# Substitutions in a minibinder for a PRD domain-containing protein

The target is a PRD domain-containing protein from Tetragenococcus halophilus.

Target sequence: MKFQKKINNSVAWVINEENEKVIAMGKGISYGRQTGEDISREEIERIFTPEMQQKETNVLYQAIENISDDVLLLTEEISEQASKTLNIEGFDDSHYLALADHLNYALKRSSQDILDYPENLRWEVKKLYPQENEVAIDALYTIEKKTGIRLPKSEQTFLTYHFVNAQYDARANIHSSQLAGNAY

Starting binder sequence: DEERRELERYLRILRRLLREHAGDPRVRYAIQQAIMIASVFKRMRRPSRSAVDDARSLLDEVEAKLRR

Modelled complex:
């Protein structure tokens, strides 16, 4: 891949082997680089492919400049951890960016400025989505370990629902034909 | 199925609000939370009336934050 333009120290516009402009992420990939320099695939942790078909994702691509390097790398670690537990290849750009943008705000706030969830939602996630709830608990532990910040319990509920949505799209490829059927 | 159609309508509203208010991180944060929860409800095999009511309550809270 060829370096084009720095977004931040760990995120850059690049040209891939198909001459397409994409966004690459990896620790320090933009540091000291000039346009046209090679970036090895080993340096890249994630590639984002901005497309016109991802209308909701366009908002999140515009926000990426305001997401700190540390939050983006933390989001990749959490997503990789979740992918292992959920036994999937990975999550698409829209789910990744939504999580990164969410965490970037949540970690800056230190206190809650969140929706007042209906009381039954926390109990439903444990019953209906026990694996995704476990992933959410593990993610919160990783966040606290890496940042020193203990996010509110309501974030466990959000992360559970996030991973349910992200897993659904990662497994379905196009549709929801798993045994439990998310459409039921 | 009426419940799924209501959830789809709420999600369309939330996604429009996300685009219109993309510059306000506080509002974006709240909208994204509502979208995530309503999306799971829409994906259920059979969304319950309770799930639709919960999604509407989240939409109402988002709209309240916009009035602030």
């Amino acid at each position: 891949m060829k370096f084009q333009k720095k977004i931040n120290n760990s995120v850059a516009w690049v040209i891939n082997e198909e001459n397409e402009k994409v966004i690459a992420m990896g620790k320090g990939i933009s540091y000291g680089r000039q346009t046209g320099e090679d970036i090895s695939r080993e340096e890249i942790e994630r590639i984002f492919t901005p497309e016109m078909q991802q209308k909701e994702t366009n908002v999140l691509y515009q926000a990426i400049e305001n997401i700190s390097d540390d939050v983006l790398l933390l989001t990749e670690e959490i997503s990789e951890q979740a992918s292992k537990t959920l036994n999937i290849e990975g999550f698409d750009d829209s789910h990744y960016l939504a999580l990164a943008d969410h965490l970037n705000y949540a970690l800056k706030r230190s206190s809650q400025d969140i929706l007042d969830y209906p009381e039954n939602l926390r109990w439903e996630v444990k019953k209906l989505y026990p694996q995704e709830n476990e992933v959410a608990i593990d993610a919160l532990y990783t966040i606290e370990k890496k940042t020193g910040i203990r996010l509110p319990k309501s974030e466990q509920t959000f992360l559970t629902y996030h991973f349910v949505n992200a897993q659904y799209d990662a497994r379905a490829n196009i549709h929801s034909s798993q045994l439990a059927g998310n459409a039921y | 199925d009426e419940e799924r159609r209501e959830l789809e309508r709420y999600l369309r509203i939330l996604r429009r609000l996300l685009r219109e208010h993309a510059g306000d991180p506080r509002v974006r944060y709240a909208i994204q939370q509502a979208i995530m929860i309503a999306s799971v409800f829409k994906r259920m095999r059979r969304p319950s009336r309770s799930a639709v009511d919960d999604a509407r309550s989240l939409l109402d809270e988002v709209e309240a934050k916009l009035r602030r």

All structures and binding effects here are computed rather than measured, and may be mistaken.

## Serine 39 to proline

Ser39, in the binder's second helix, only grazes target Asn165. The proline mutant, set against the starting design that serves as our template, is predicted to be a far weaker binder. Pro39 does rest against Asn165, but binder Asp54 loses its hydrogen bond to target Asn120. Proline has no backbone NH to donate, so it probably distorts the helix that carries most of the interface.

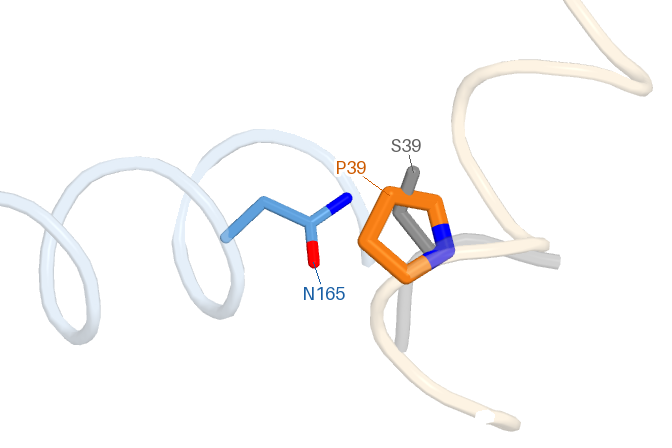
Serine 39 to proline beside target Asn165, with the old side chain gray, the new one orange and target residues blue. These views use one predicted model apiece and draw its polar contacts as dashes; a bond that most other predictions lack is treated as absent in the text.

## Valine 40 to isoleucine

Next along that helix, Val40 sits against target Tyr129, Tyr161 and Val164. With isoleucine here, predicted affinity is compromised. Ile40 keeps Tyr161 and Val164 but trades Tyr129 for Asn165, suggesting that the extra carbon is awkward to accommodate.

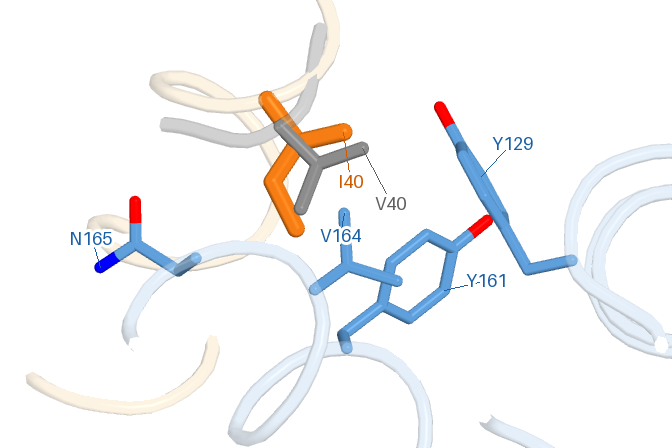
Valine 40 to isoleucine, with target Tyr129, Tyr161, Val164 and Asn165.

## Valine 40 to alanine

This substitution trims the same valine, wedged among the target's two tyrosines and Val164, to a methyl group. Carrying alanine, the binder is expected to attach about as firmly as before, and the template stays. Ala40 retains only Tyr161, while its backbone hydrogen-bonds to target Asn165. That bond, and a new contact between binder Arg19 and target Lys55, may offset the lost packing.

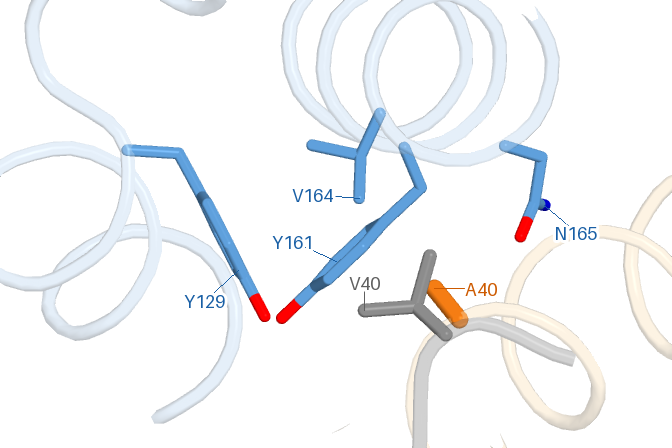
Valine 40 to alanine, with target Tyr129, Tyr161, Val164 and Asn165.

## Aspartate 54 to glutamine

Asp54, in the binder's third helix, touches target Pro118 and hydrogen-bonds to Asn120, close to the like charge of Glu124. Glutamine is likely a setback for predicted binding. It removes the charge but gives up both contacts, reaching target Leu121 instead. The short side chain's fit seems to be worth more than relief from the repulsion.

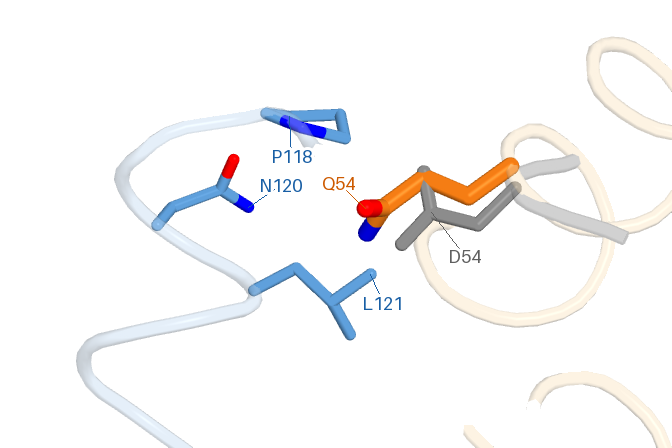
Aspartate 54 to glutamine, with target Pro118, Asn120 and Leu121.

## Alanine 30 to glycine and glutamine 32 to arginine

In the second helix, Ala30 leans on target Leu115 and Gln32 hydrogen-bonds to target Asp101. With both substitutions, predicted affinity stays about where it was, and neither is kept. Arg32 forms a salt bridge with Asp101 and contacts target Ala98, while Gly30 all but loses Leu115. A gain and a loss may cancel, but this mutant cannot separate them.

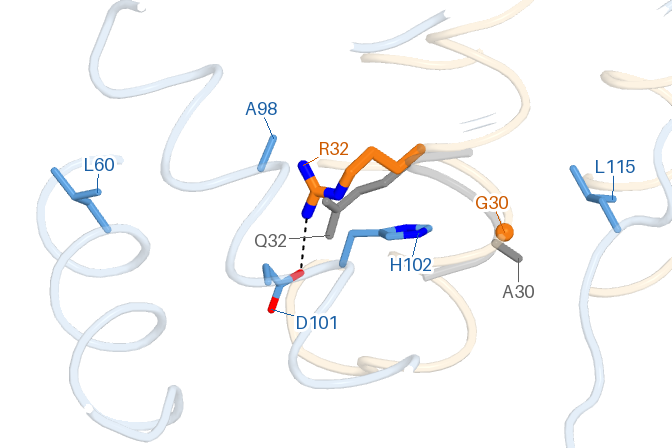
Alanine 30 to glycine and glutamine 32 to arginine, with target Ala98, Asp101, His102 and Leu115.

## Lysine 65 to arginine

Lys65, late in the binder's third helix, lies against target Leu115. The arginine mutant is modelled as a weaker binder than the template. Arg65 keeps Leu115 and adds hydrogen bonds to the backbone of target Asp113 and Ile114, but binder Arg26 comes away from target Tyr105 and Asp113. The new bonds may come at the expense of that existing packing.

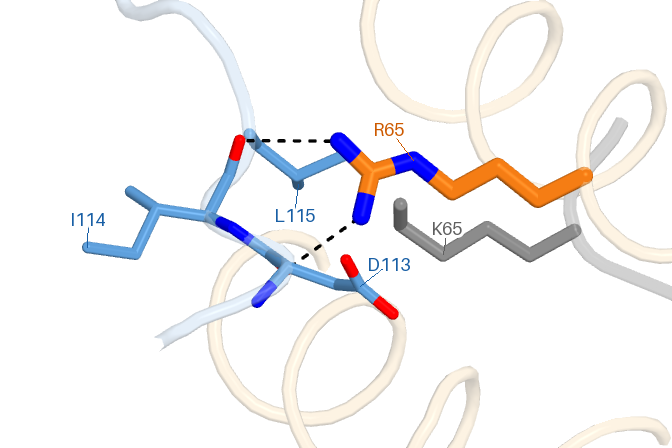
Lysine 65 to arginine, with target Asp113, Ile114 and Leu115.

## Valine 40 to serine

Here a small polar side chain replaces the binder valine that meets target Tyr129, Tyr161 and Val164. Computed affinity is compromised. Like alanine, Ser40 keeps only Tyr161 and makes the backbone bond to target Asn165. It also brings a hydroxyl into largely nonpolar surroundings, which probably costs more than shrinking alone.

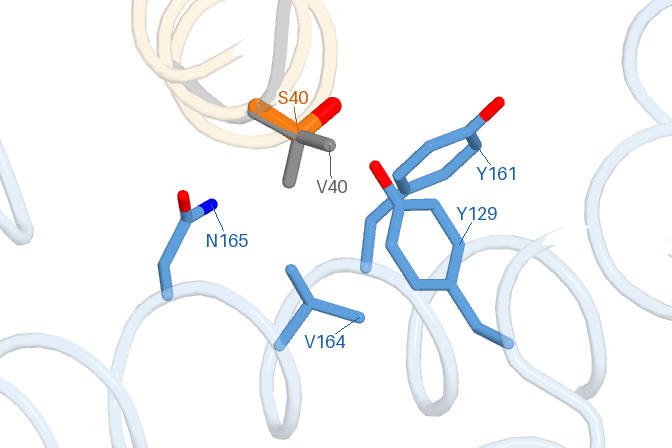
Valine 40 to serine, with target Tyr129, Tyr161, Val164 and Asn165.

## Glutamate 61 to methionine

Glu61, in the third helix, contacts target Leu115 and Asp116 and hydrogen-bonds to the Asp116 backbone. With methionine, the binder is predicted to hold on about equally well, so the template is unchanged. Met61 touches both residues but lacks the hydrogen bond. Removing a negative charge beside an aspartate may roughly repay that loss.

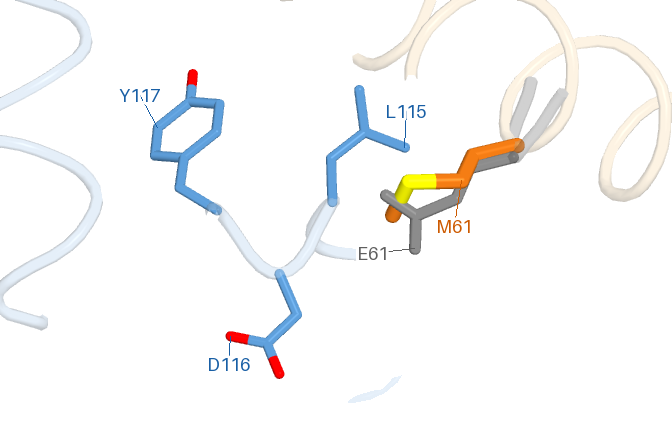
Glutamate 61 to methionine, with target Leu115, Asp116 and Tyr117.

## Aspartate 1 to serine and leucine 18 to phenylalanine

The binder's Asp1 has no lasting contact with the target, and Leu18, in the first helix, just brushes target Val59. The pair is likely an improvement in predicted binding, and this mutant becomes the template. Ser1 remains out of contact, while Phe18 settles onto target Val59 and Leu60; binder Gln32 loses its bond to target Asp101. A ring covering that hydrophobic patch is a plausible explanation, though the substitutions are not separated here.

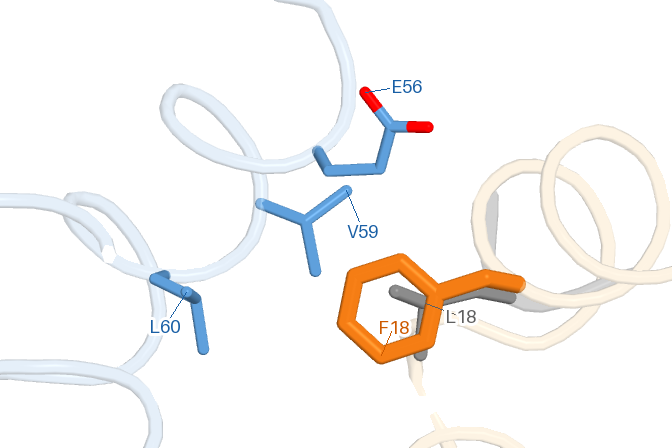
Leucine 18 to phenylalanine, with target Glu56, Val59 and Leu60.

## Valine 40 to alanine, alongside Ser1 and Phe18

In the new template, Val40 still meets target Tyr129, Tyr161 and Val164. With alanine in its place, affinity is expected to decrease. Ala40 again keeps only Tyr161 and gains the backbone bond to Asn165. Elsewhere, contacts with target Tyr184 appear, while binder Ala22 leaves target Val59 and binder Arg26 leaves target Tyr105. Tolerance of alanine apparently depends on the rest of the binder.

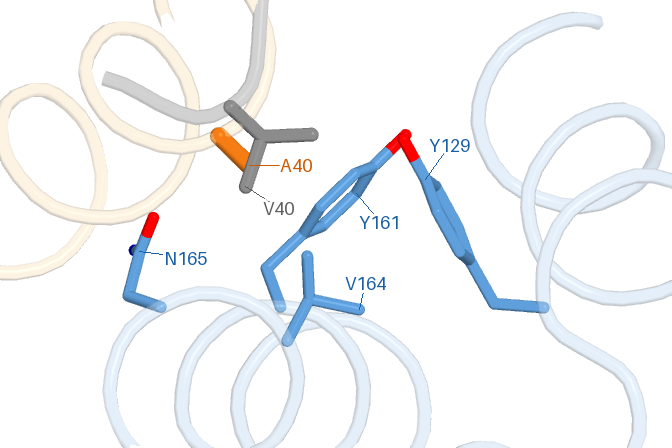
Valine 40 to alanine in the Phe18 template, with target Tyr129, Tyr161, Val164 and Asn165.

## Tyrosine 29 to tryptophan

Tyr29, in the second helix, nestles against target His102, Tyr105, Ala106 and Arg109, hydrogen-bonding to Arg109 and Glu155. Compared with the template, the tryptophan mutant is a weaker binder in the prediction. Trp29 bonds to His102 and reaches Ile114, but loses Ala106, Arg109 and Glu155. Binder Pro25, Leu58 and Lys65 also lose contacts, so the site seems to suit a smaller ring tipped with a hydroxyl.

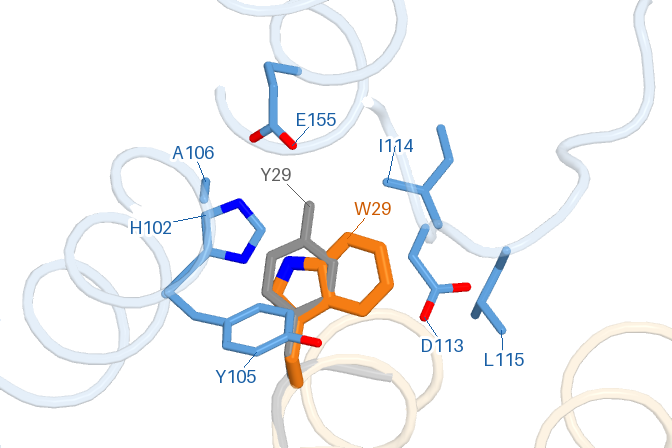
Tyrosine 29 to tryptophan, with target His102, Tyr105, Ala106, Ile114 and Glu155.

## Valine 40 to alanine and lysine 65 to arginine

This mutant alters both Val40, against target Tyr129, Tyr161 and Val164, and Lys65, against target Leu115. Modelled affinity is compromised. Ala40 sheds Tyr129 and Val164, and Arg65 again bonds to the backbone of target Asp113 and Ile114 as binder Arg26 leaves target Tyr105. Each substitution has already been unfavorable alone, and combining them brings no rescue.

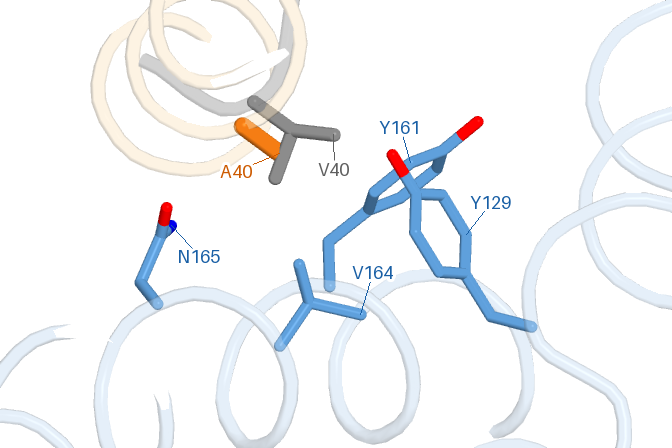
Valine 40 to alanine in the double mutant, with target Tyr129, Tyr161, Val164 and Asn165.

## Arginine 26 to glutamate

Arg26, early in the second helix, rests on target Tyr105 and Asp113 without forming a salt bridge. Carrying glutamate, the binder is predicted to attach more firmly, and this becomes the template. Glu26 keeps Tyr105 and drops Asp113, so the contacts do not explain the gain. Possibly a negative charge suits the start of the helix, or eases repulsion within an arginine-rich binder.

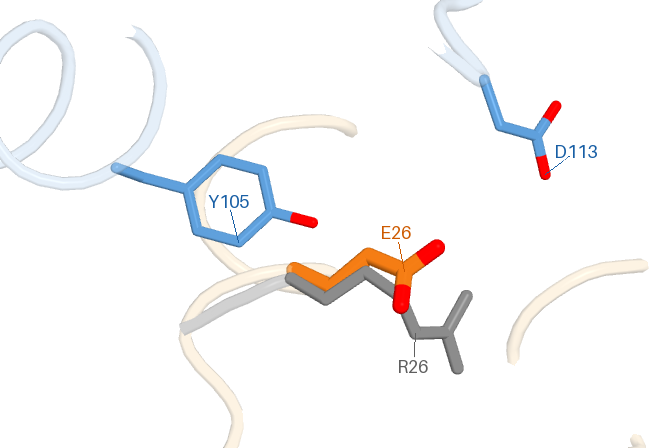
Arginine 26 to glutamate, with target Tyr105 and Asp113.

## Valine 40 to leucine

Leucine offers a longer hydrophobic side chain where Val40 meets target Tyr129, Tyr161 and Val164. The prediction makes it a likely setback. Leu40 touches the same three residues, so its partners alone give no explanation, though distant binder Arg19 loses target Glu56. As with isoleucine, extra bulk may disturb how the binder sits.

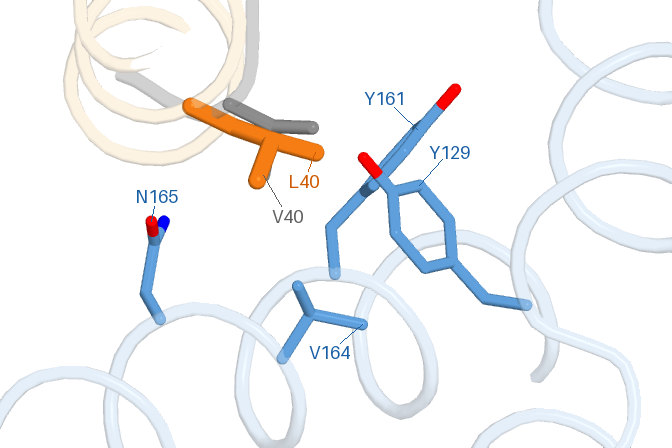
Valine 40 to leucine, with target Tyr129, Tyr161 and Val164.

## Arginine 43 to asparagine

Arg43, late in the second helix, hydrogen-bonds to target Asn165, lies along Tyr168 and forms a salt bridge with Asp169. With asparagine, predicted affinity decreases. Asn43 keeps only Tyr168, presumably lacking the reach and charge for the rest. Binder Ser39 picks up a bond to Asn165, apparently too little to compensate.

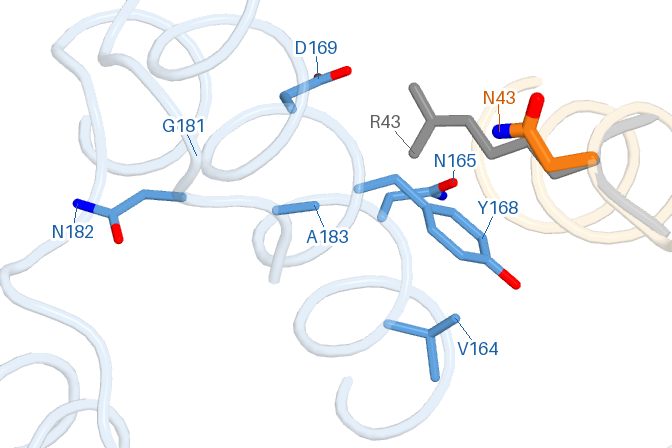
Arginine 43 to asparagine, with target Asn165, Tyr168 and Asp169.

## Valine 40 to alanine, alongside Ser1, Phe18 and Glu26

Alanine now replaces Val40 in the Glu26 template, where the valine still touches target Tyr129, Tyr161 and Val164. This mutant is computed to be the weaker binder of the two. The backbone bond to target Asn165 returns, Tyr129 and Val164 are lost, and nothing changes elsewhere. That points fairly directly to the missing hydrophobic packing.

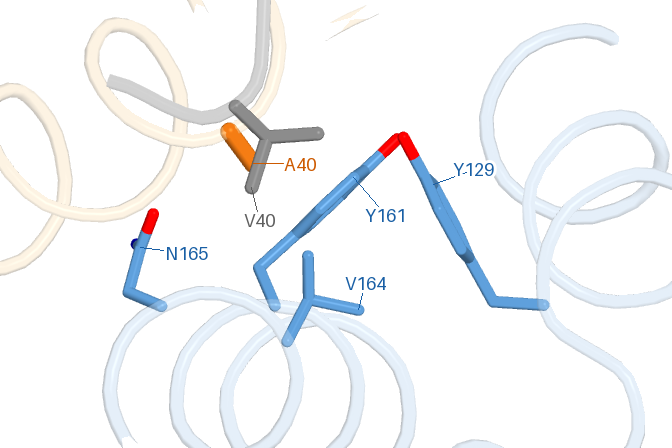
Valine 40 to alanine in the Glu26 template, with target Tyr129, Tyr161, Val164 and Asn165.

## Phenylalanine 18 to leucine

Phe18 covers target Val59 and Leu60, and this substitution restores the original leucine while keeping Ser1. Predicted affinity is compromised. Leu18 makes no lasting contact, and its binder neighbor Arg19 loses target Glu56. This isolates position 18 and supports the ring as a source of the earlier gain.

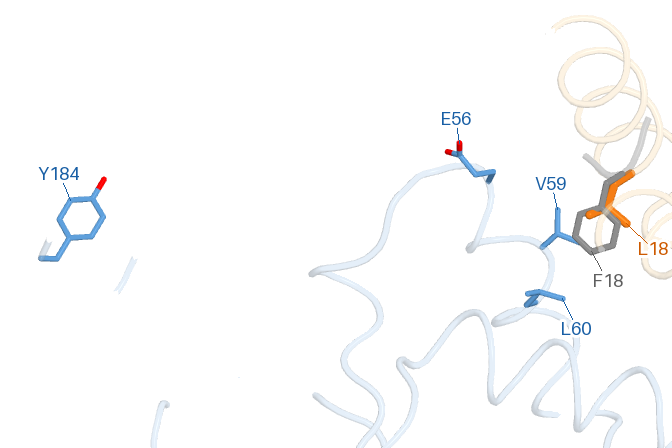
Phenylalanine 18 to leucine, with target Glu56, Val59 and Leu60.

## Glutamate 61 to glutamine

Glu61 touches target Leu115 and Asp116, bonding to the Asp116 backbone while sitting near its negative side chain. With glutamine, the binder is expected to attach more firmly, and the substitution is kept. Gln61 loses Leu115 but preserves the hydrogen bond, and binder Ser39 gains one to target Asn165. Methionine removed both charge and bond, so the likely advantage lies in removing only the charge.

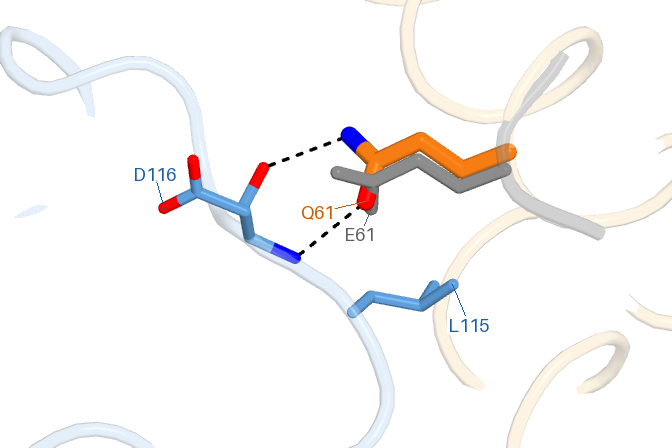
Glutamate 61 to glutamine, with target Leu115 and Asp116.

## What the target wants from a binder

The best design carries Ser1, Phe18, Glu26 and Gln61. It is predicted to bind far better than the starting design, with a confidently modelled interface.

Final binder sequence: SEERRELERYLRILRRLFREHAGDPEVRYAIQQAIMIASVFKRMRRPSRSAVDDARSLLDQVEAKLRR

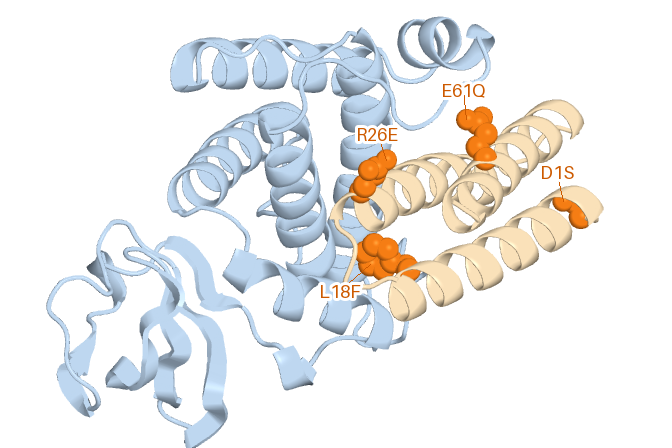
The final complex, with the target pale blue, the binder pale orange and side chains that differ from the start as orange spheres.

The binder's second helix carries most of the interface. The predictions favor tyrosine at 29, reaching target Glu155; valine at 40, against target Tyr129, Tyr161 and Val164; and arginine at 43, paired with target Asp169. Glutamate is preferred to arginine at 26, for uncertain reasons. Binder Met36, Ile37 and Phe41, never varied, add hydrophobic packing around target Leu121, Phe158 and Tyr161.

On the flanking helices, the predictions favor an aromatic ring at 18 over target Val59 and Leu60, a short aspartate at 54 bonded to target Asn120, and a neutral amide at 61 beside target Asp116.

They argue against proline at 39, tryptophan at 29, glutamine at 54, asparagine at 43 and arginine at 65, despite the last one's extra hydrogen bonds. At position 40, larger or polar side chains are best avoided, and alanine is tolerated only in the starting design.